The binder covers a largely hydrophobic surface on an SRPBCC family protein from Pseudomonadota, formed by a helical stretch rich in leucine and the loops beside it. All structures and binding outcomes here come from computation, not measurement.

Target sequence: MAITVSIELNRDLEIPASYDEVFDLLADVPKSASHFPKVDKLVDLGNNAYRWEMEKVGVDKHAIQSVYACTYHADKEAGKITWSPIKGEGNGVVSGSWTLSAKGDNATAVKFQTSAELTVPLPSLLKLAISPVIKHEFNSLVDTYMANLKKAF

Starting minibinder sequence: VSRNSSDSEDEFNREFSIAVEEAEREEKPLERRLAKLPPDEREQYRREAEERFARQVNRALFEALEASQ

A model of the two together, with the target as the first chain:
Amino acid sequence: MAITVSIELNRDLEIPASYDEVFDLLADVPKSASHFPKVDKLVDLGNNAYRWEMEKVGVDKHAIQSVYACTYHADKEAGKITWSPIKGEGNGVVSGSWTLSAKGDNATAVKFQTSAELTVPLPSLLKLAISPVIKHEFNSLVDTYMANLKKAF
Amino acid sequence: VSRNSSDSEDEFNREFSIAVEEAEREEKPLERRLAKLPPDEREQYRREAEERFARQVNRALFEALEASQ
Repeated sequence: MAITVSIELNRDLEIPASYDEVFDLLADVPKSASHFPKVDKLVDLGNNAYRWEMEKVGVDKHAIQSVYACTYHADKEAGKITWSPIKGEGNGVVSGSWTLSAKGDNATAVKFQTSAELTVPLPSLLKLAISPVIKHEFNSLVDTYMANLKKAF
Repeated sequence: VSRNSSDSEDEFNREFSIAVEEAEREEKPLERRLAKLPPDEREQYRREAEERFARQVNRALFEALEASQ
């Protein structure tokens, strides 16, 4: 009795800050994550790996929680920050990247890409009803994250 | 008097839980009906059941979701 939902999304934005400022904030996973909405807890697993424990949805015995862990790699010369999934650390498999390029001394172009697969313990009968709800919520969270990041500088 | 976002999130969480409870009650009956069908008819029957269930719950669930945004 489980549903799997797959999500891929991309966002482009320009941040009015220098390349170094933007890169250093995004590469600092706890600092970056503080701008992501509805994060209940970010657990430091060591070696630049983190488990995200998201705010629960539903009530009582039907509450579900998204939990996933990633290992992060930052390459400042390449302008890239990537995360790769860690299996066995929750119900989500999440990967993605930031790609950064300088737009002069005080602006940075940033591309966000993420792929996620979330398995939730729900009856298969819900599959068509709940998948678009989960995708809509994830897009909304990412939109808020982008807006908060622009205001952080 | 307008609802705040906390009241809207409570409504979504409630509607979500109601949909889960109904799906739980119907899952075993659906599995039993599928077991009585020829194997080549099972996938279509399941998909049609999922579509019917989605129509049954989508209005309340999406209305509550949009109110929570």

The binder's first helix runs past the target's Val57 to Ile64 loop toward target Pro123, while its second lies along target Leu125 to His136. Mutations always refer to the binder, and each candidate is made from the best design so far, initially the starting one.

As far as binding the target goes, p.Glu9Val + p.Phe16Met + p.Glu50Met + p.Ala54Phe is predicted to be detrimental. Binder Phe16 nestles among target Val57, Gly58, Ile64, Leu122 and Ile130, whereas methionine keeps only Ile130. Binder Val9 also gives up the salt bridge to target Lys38. Either loss could outweigh the new contact between binder Met50 and target Ser124.

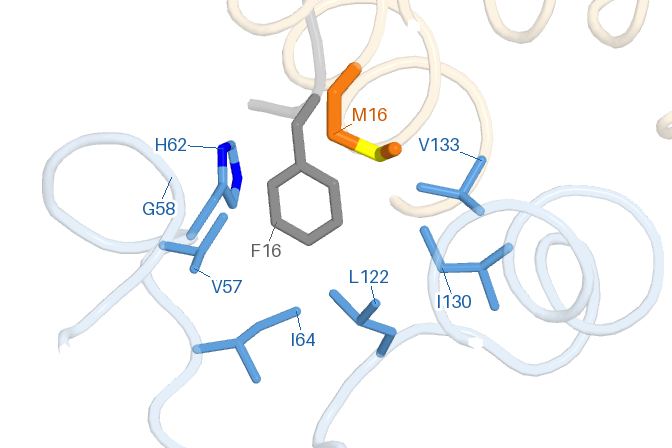
p.Phe16Met near target Val57, Ile64 and Ile130, with the old side chain gray, the new one orange and target residues blue. Here and below, any dashes link polar atoms that lie close in one sampled model; the text goes by what most predictions agree on, which may be fewer bonds.

The binder with p.Ala23Met + p.Glu27Gln is a far weaker predicted hit than the starting design. Binder Glu27 hydrogen-bonds to target Ser124 and the backbone of Ser124 and Leu125, but glutamine only grazes this area. Binder Met23 adds contact with target Leu125, though its bulk may crowd the site.

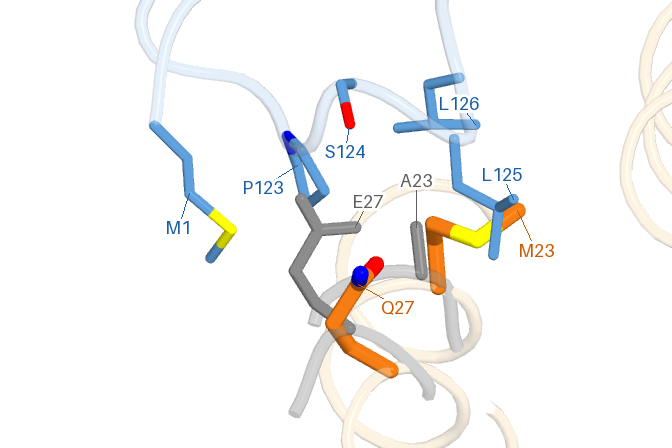
p.Glu27Gln and p.Ala23Met beside target Pro123, Ser124 and Leu125.

Should the binder carry p.Phe12Tyr + p.Glu24Asp + p.Leu30Glu + p.Ala49Asp, its affinity is expected to fall sharply. No reliable bound arrangement emerges, so explanations are tentative. Binder Phe12 sits against target Val57 and Val133, where a hydroxyl may be unwelcome, and positions 30 and 49 bring negative charges near target Leu125.

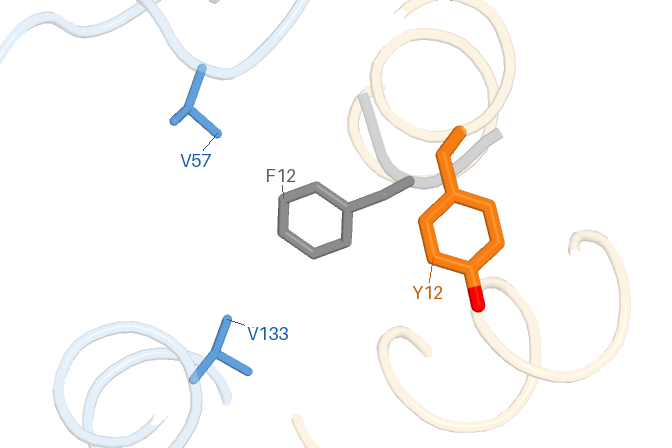
p.Phe12Tyr overlaid on the earlier pose, with target Val57 and Val133.

With p.Glu24Phe + p.Glu51Arg + p.Arg55Ala + p.Phe62Met, the binder likely ranks alongside the starting design, which is retained. Binder Met62 trades target Pro132 for His136 while keeping Val133, and binder Phe24 gains target His62. Small losses elsewhere on the first helix may offset the gains.

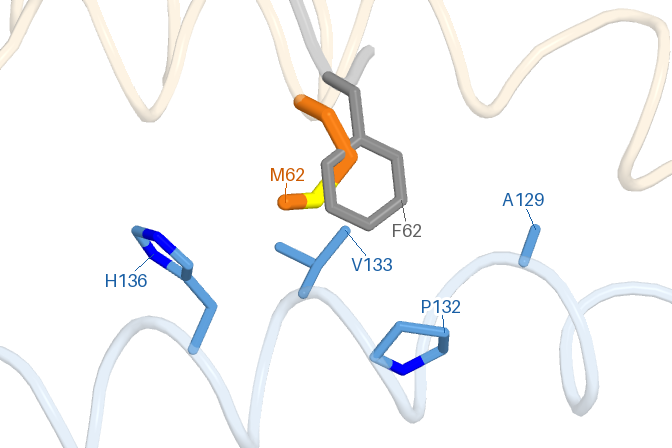
p.Phe62Met near target Pro132, Val133 and His136.

Following p.Val20Gln + p.Glu27Tyr + p.Val57Met + p.Leu61Phe, the binder is predicted to bind much less tightly, and its placement becomes uncertain. Binder Val20 touches target His62, Leu122 and Leu126, a mostly nonpolar setting that may suit glutamine poorly. The other three side chains all grow and could obstruct the fit.

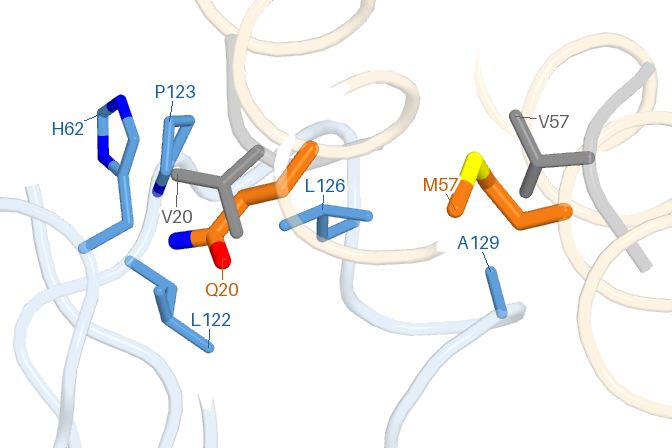
p.Val20Gln and p.Val57Met overlaid on the earlier pose, with target His62, Leu122, Leu126 and Ala129.

The likely effect of p.Glu27Ser + p.Glu50Met is that binding gets stronger, and this candidate becomes the best design so far. Binder Met50 lies against target Ser124, Leu125 and Leu128, plausibly a better neighbour for the leucines than a charged glutamate. Binder Ser27 drops the hydrogen bonds of Glu27, so these appear dispensable here. Met50 also featured in the weaker first candidate, so it does not guarantee a gain.

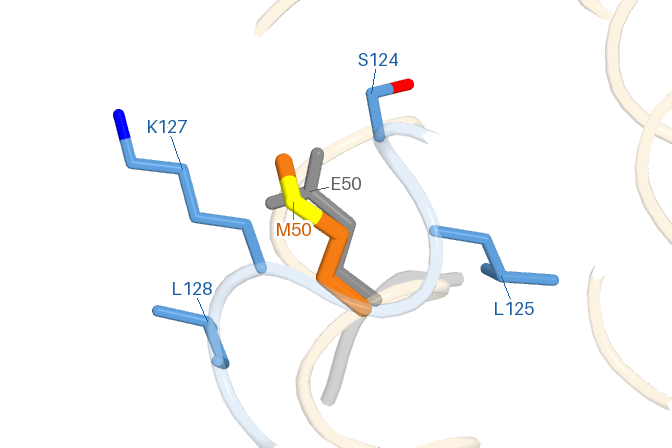
p.Glu50Met beside target Ser124, Leu125 and Leu128.

For target binding, p.Ala23Val + p.Glu24Leu + p.Arg47His + p.Glu51Gln is computed to be detrimental. Binder Val23 loses target Pro123, and binder Gln51 draws back from target Leu128. Binder Leu24 picks up target Pro123 and Leu126, but binder Phe12 and Phe16 each lose a hydrophobic partner, suggesting that the first helix shifts.

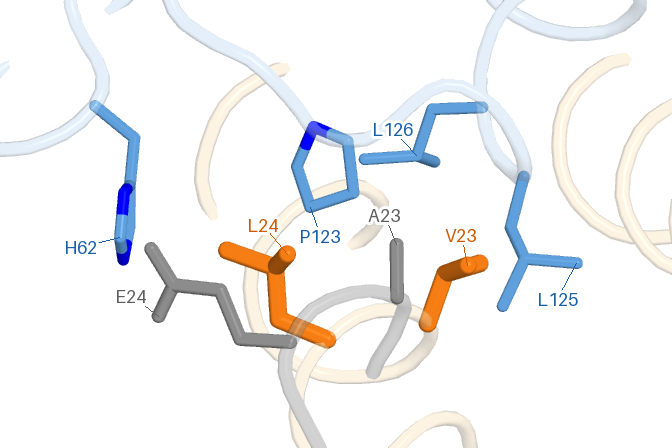
p.Ala23Val and p.Glu24Leu near target Pro123 and Leu126.

The binder with p.Phe12Tyr + p.Ser17Gln + p.Ser27Leu + p.Asn58Val is a much weaker predicted hit than the best design so far, with no dependable docking. Binder Ser17 is close enough to hydrogen-bond to the backbone of target Val59, so glutamine may be too long. Tyr12 is again a suspect, though never tested alone.

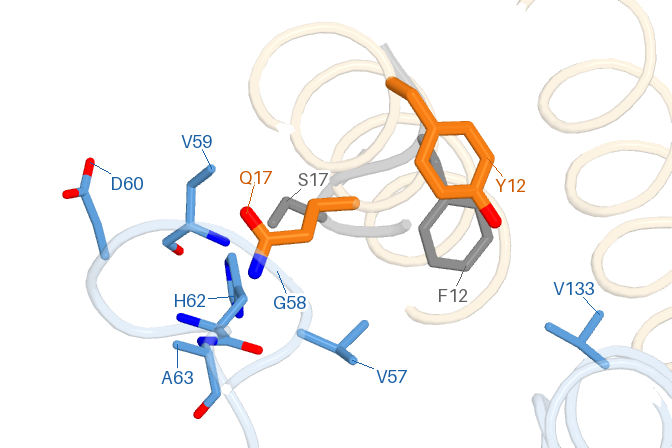
p.Ser17Gln and p.Phe12Tyr overlaid on the earlier pose, with target Val57, Val59, His62 and Val133.

Should the binder carry p.Asn13Tyr + p.Glu21Ser + p.Ala23Tyr + p.Ala54Gly, its predicted affinity drops steeply, and its position is unresolved. Tyrosine cannot readily copy the hydrogen bond from binder Asn13 to the backbone of target Gly58. Binder Gly54 also removes a methyl group that rests on target Leu128 and Ala129.

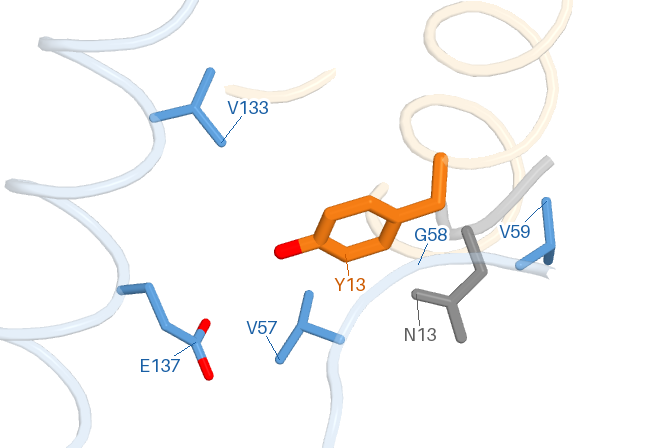
p.Asn13Tyr near target Val57, Gly58 and Val59.

With p.Asn13Ser + p.Ser17Tyr + p.Ala23Met + p.Ala49Trp, the binder likely ranks far below the best design so far. No trustworthy complex is obtained. Binder Ser13 may be too short to reach target Gly58, while binder Tyr17 and Met23 put bulk where small residues meet target His62 and Pro123, respectively.

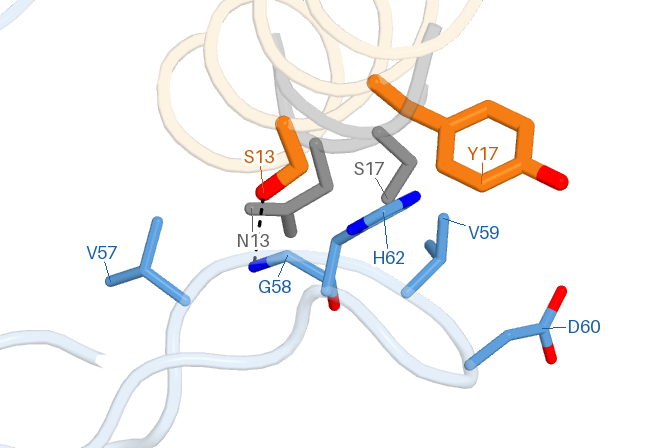
p.Ser17Tyr and p.Asn13Ser beside target Gly58, Val59 and His62.

Following p.Glu24Ile + p.Leu30Ile + p.Phe53Leu + p.Ala54Ser, the binder is expected to bind about as tightly as the best design so far, which stays in place. Binder Ser54 adds a hydrogen bond to the backbone of target Leu128, and Ile24 and Ile30 make closer contact. In apparent exchange, binder Leu53 loses target Leu126, and binder Phe12 slips off both target valines.

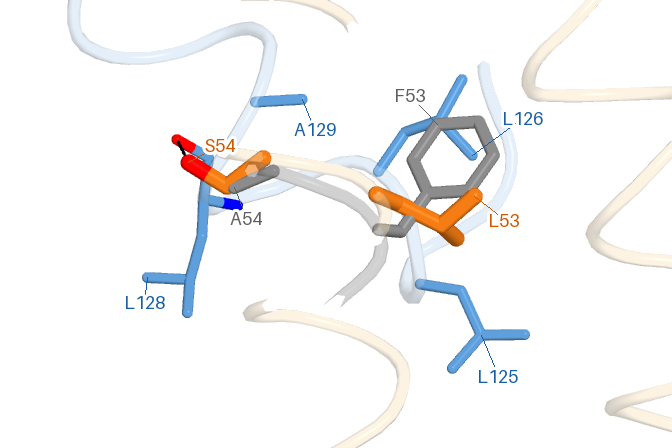
p.Ala54Ser and p.Phe53Leu near target Leu125, Leu126 and Leu128.

The likely effect of p.Ala19Asn + p.Glu21Asp + p.Glu26Met + p.Leu65Ala is that binding gets much weaker. Binder Leu65 covers target Val133 and His136, which alanine largely leaves bare. Binder Asp21 gains a hydrogen bond to target His62, seemingly too little to compensate. Asparagine at position 19 may also destabilize the helix.

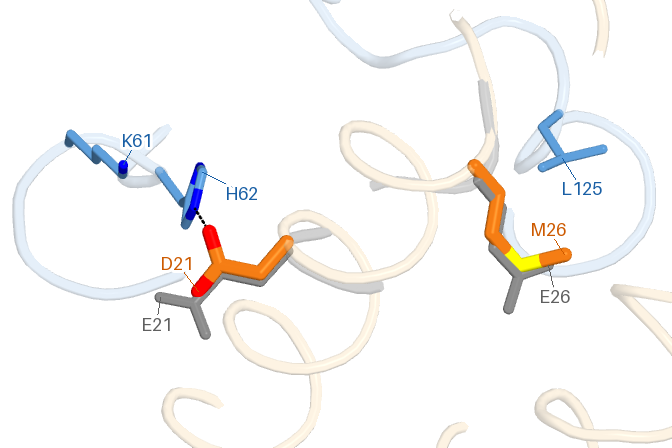
p.Glu21Asp and p.Glu26Met with target His62 and Leu125.

In terms of binding, p.Glu9Trp + p.Ser17Ala + p.Val20Ile + p.Ala23Gly is predicted to be beneficial, and all four mutations are carried forward. Binder Glu9 sits near the like charge of target Glu55. Tryptophan instead hydrogen-bonds to that residue and spreads over target Lys38, Val57 and Glu137, a plausible source of the gain. Binder Ala17 gives up its backbone hydrogen bond but touches target Val59, Ile20 keeps target His62 and Leu122, and Gly23 makes little contact.

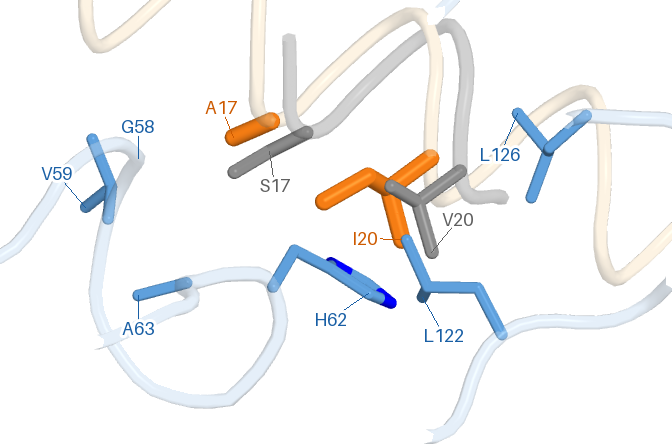
p.Val20Ile and p.Ser17Ala near target Val59, His62 and Leu122.

The binder with p.Asn13Leu + p.Met50Leu + p.Phe62Thr + p.Leu65Tyr is a far weaker predicted hit than the best design so far, and cannot be placed with confidence. Binder Leu13 has no side-chain group to hydrogen-bond with target Gly58, and binder Thr62 is probably too small to cover target Pro132, Val133 and His136. The mutations at 50 and 65 also alter established hydrophobic contacts.

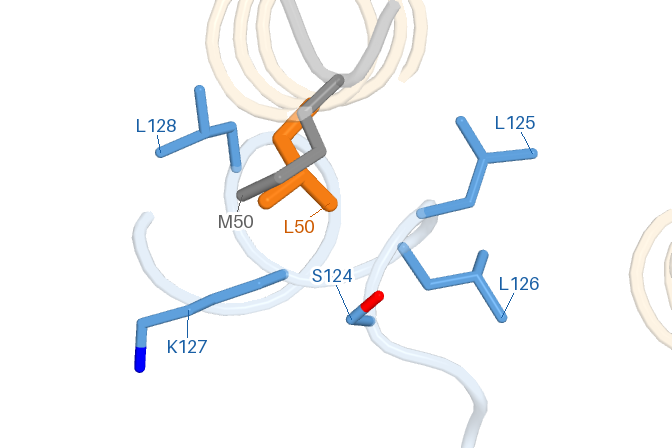
p.Met50Leu overlaid on the earlier pose, with target Ser124, Leu125, Lys127 and Leu128.

Should the binder carry p.Ala17Ile + p.Ala19Pro + p.Glu24Asp + p.Glu26Arg, its affinity is expected to fall greatly, with no clear binding mode. Proline probably disrupts the binder's first helix. Binder Ile17 may crowd target Val59, and the shorter Asp24 may miss the hydrogen bond that Glu24 now makes to target His62.

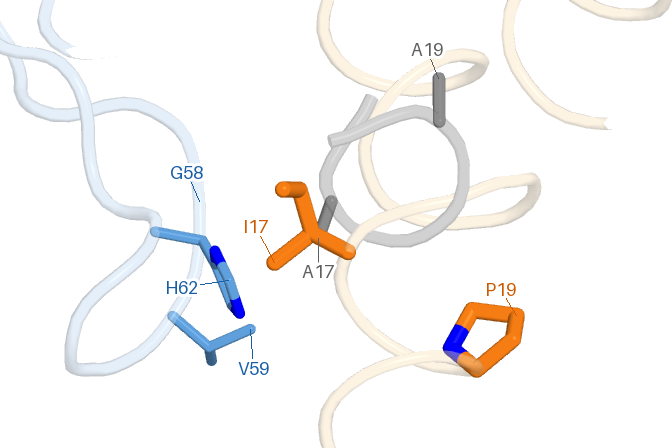
p.Ala17Ile and p.Ala19Pro near target Gly58, Val59 and His62.

With p.Phe12Asp + p.Ile20Val + p.Glu21Met + p.Phe62Leu, the binder likely ranks far below the best design so far, and the modelled complex is unreliable. The chief suspect is binder Asp12, which puts a charge against target Val57 and Val133. Val20 merely restores a residue that earlier designs accommodate.

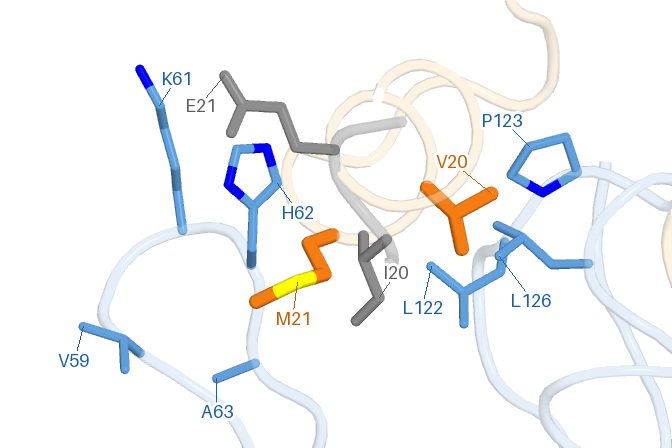
p.Ile20Val and p.Glu21Met overlaid on the earlier pose, with target His62 and Leu122.

Following p.Glu24Gln + p.Val57Thr + p.Asn58Arg + p.Glu66Lys, the binder is predicted to bind more tightly, and the mutations are kept. Binder Arg58 hydrogen-bonds to the backbone of target Leu128 and leans on Pro132, reaching further than asparagine does. Binder Thr57 closes on target Ala129. Binder Gln24 keeps target Pro123 but loses the His62 hydrogen bond, and Lys66 stays peripheral. The new contacts on the second helix may explain the gain, though no mutation is isolated.

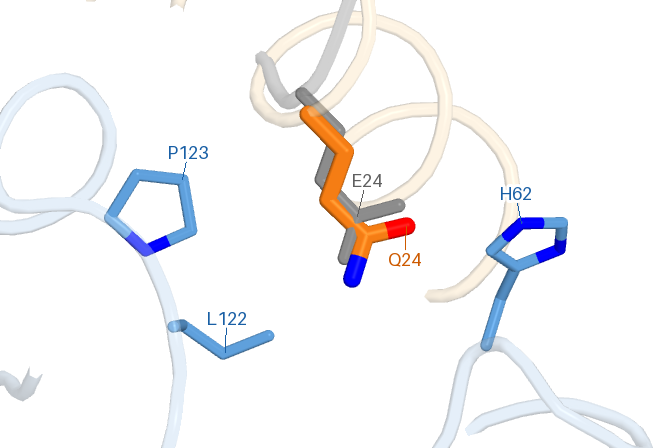
p.Glu24Gln beside target His62, Leu122 and Pro123.

This candidate is the best overall, with a confidently modelled interface and far better predicted binding than the start. It carries p.Glu9Trp + p.Ser17Ala + p.Val20Ile + p.Ala23Gly + p.Glu24Gln + p.Glu27Ser + p.Glu50Met + p.Val57Thr + p.Asn58Arg + p.Glu66Lys.

Final sequence: VSRNSSDSWDEFNREFAIAIEEGQRESKPLERRLAKLPPDEREQYRREAMERFARQTRRALFEALKASQ

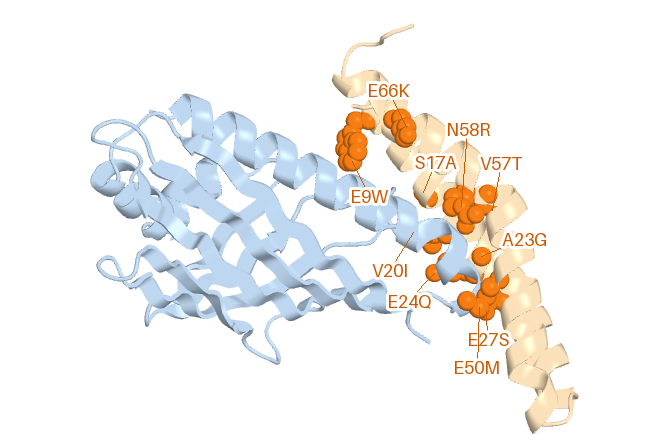
The final complex, with the target pale blue, the binder pale orange and side chains that differ from the start as orange spheres.

The predictions favor broad hydrophobic coverage with a few well-placed hydrogen bonds, although grouped mutations leave each preference an inference. On the binder's first helix, they favor Trp9 by target Lys38 and Glu55, phenylalanines at 12 and 16 around target Val57, Asn13 against the backbone of target Gly58, and valine or isoleucine at 20 by target Leu122. Positions 17 and 23 do best when small, while 24 accepts varied side chains.

On the second helix, they favor Met50 and Phe53 over the target's leucines, a small residue at 54 such as alanine or serine, and Arg58 reaching the backbone of target Leu128. Sizeable nonpolar residues at 62 and 65 cover target Pro132 to His136. The changes to avoid are bulk at 17 or 23, polar groups at 12 or 20, loss of Asn13, much smaller side chains at 62 or 65, and proline within the first helix.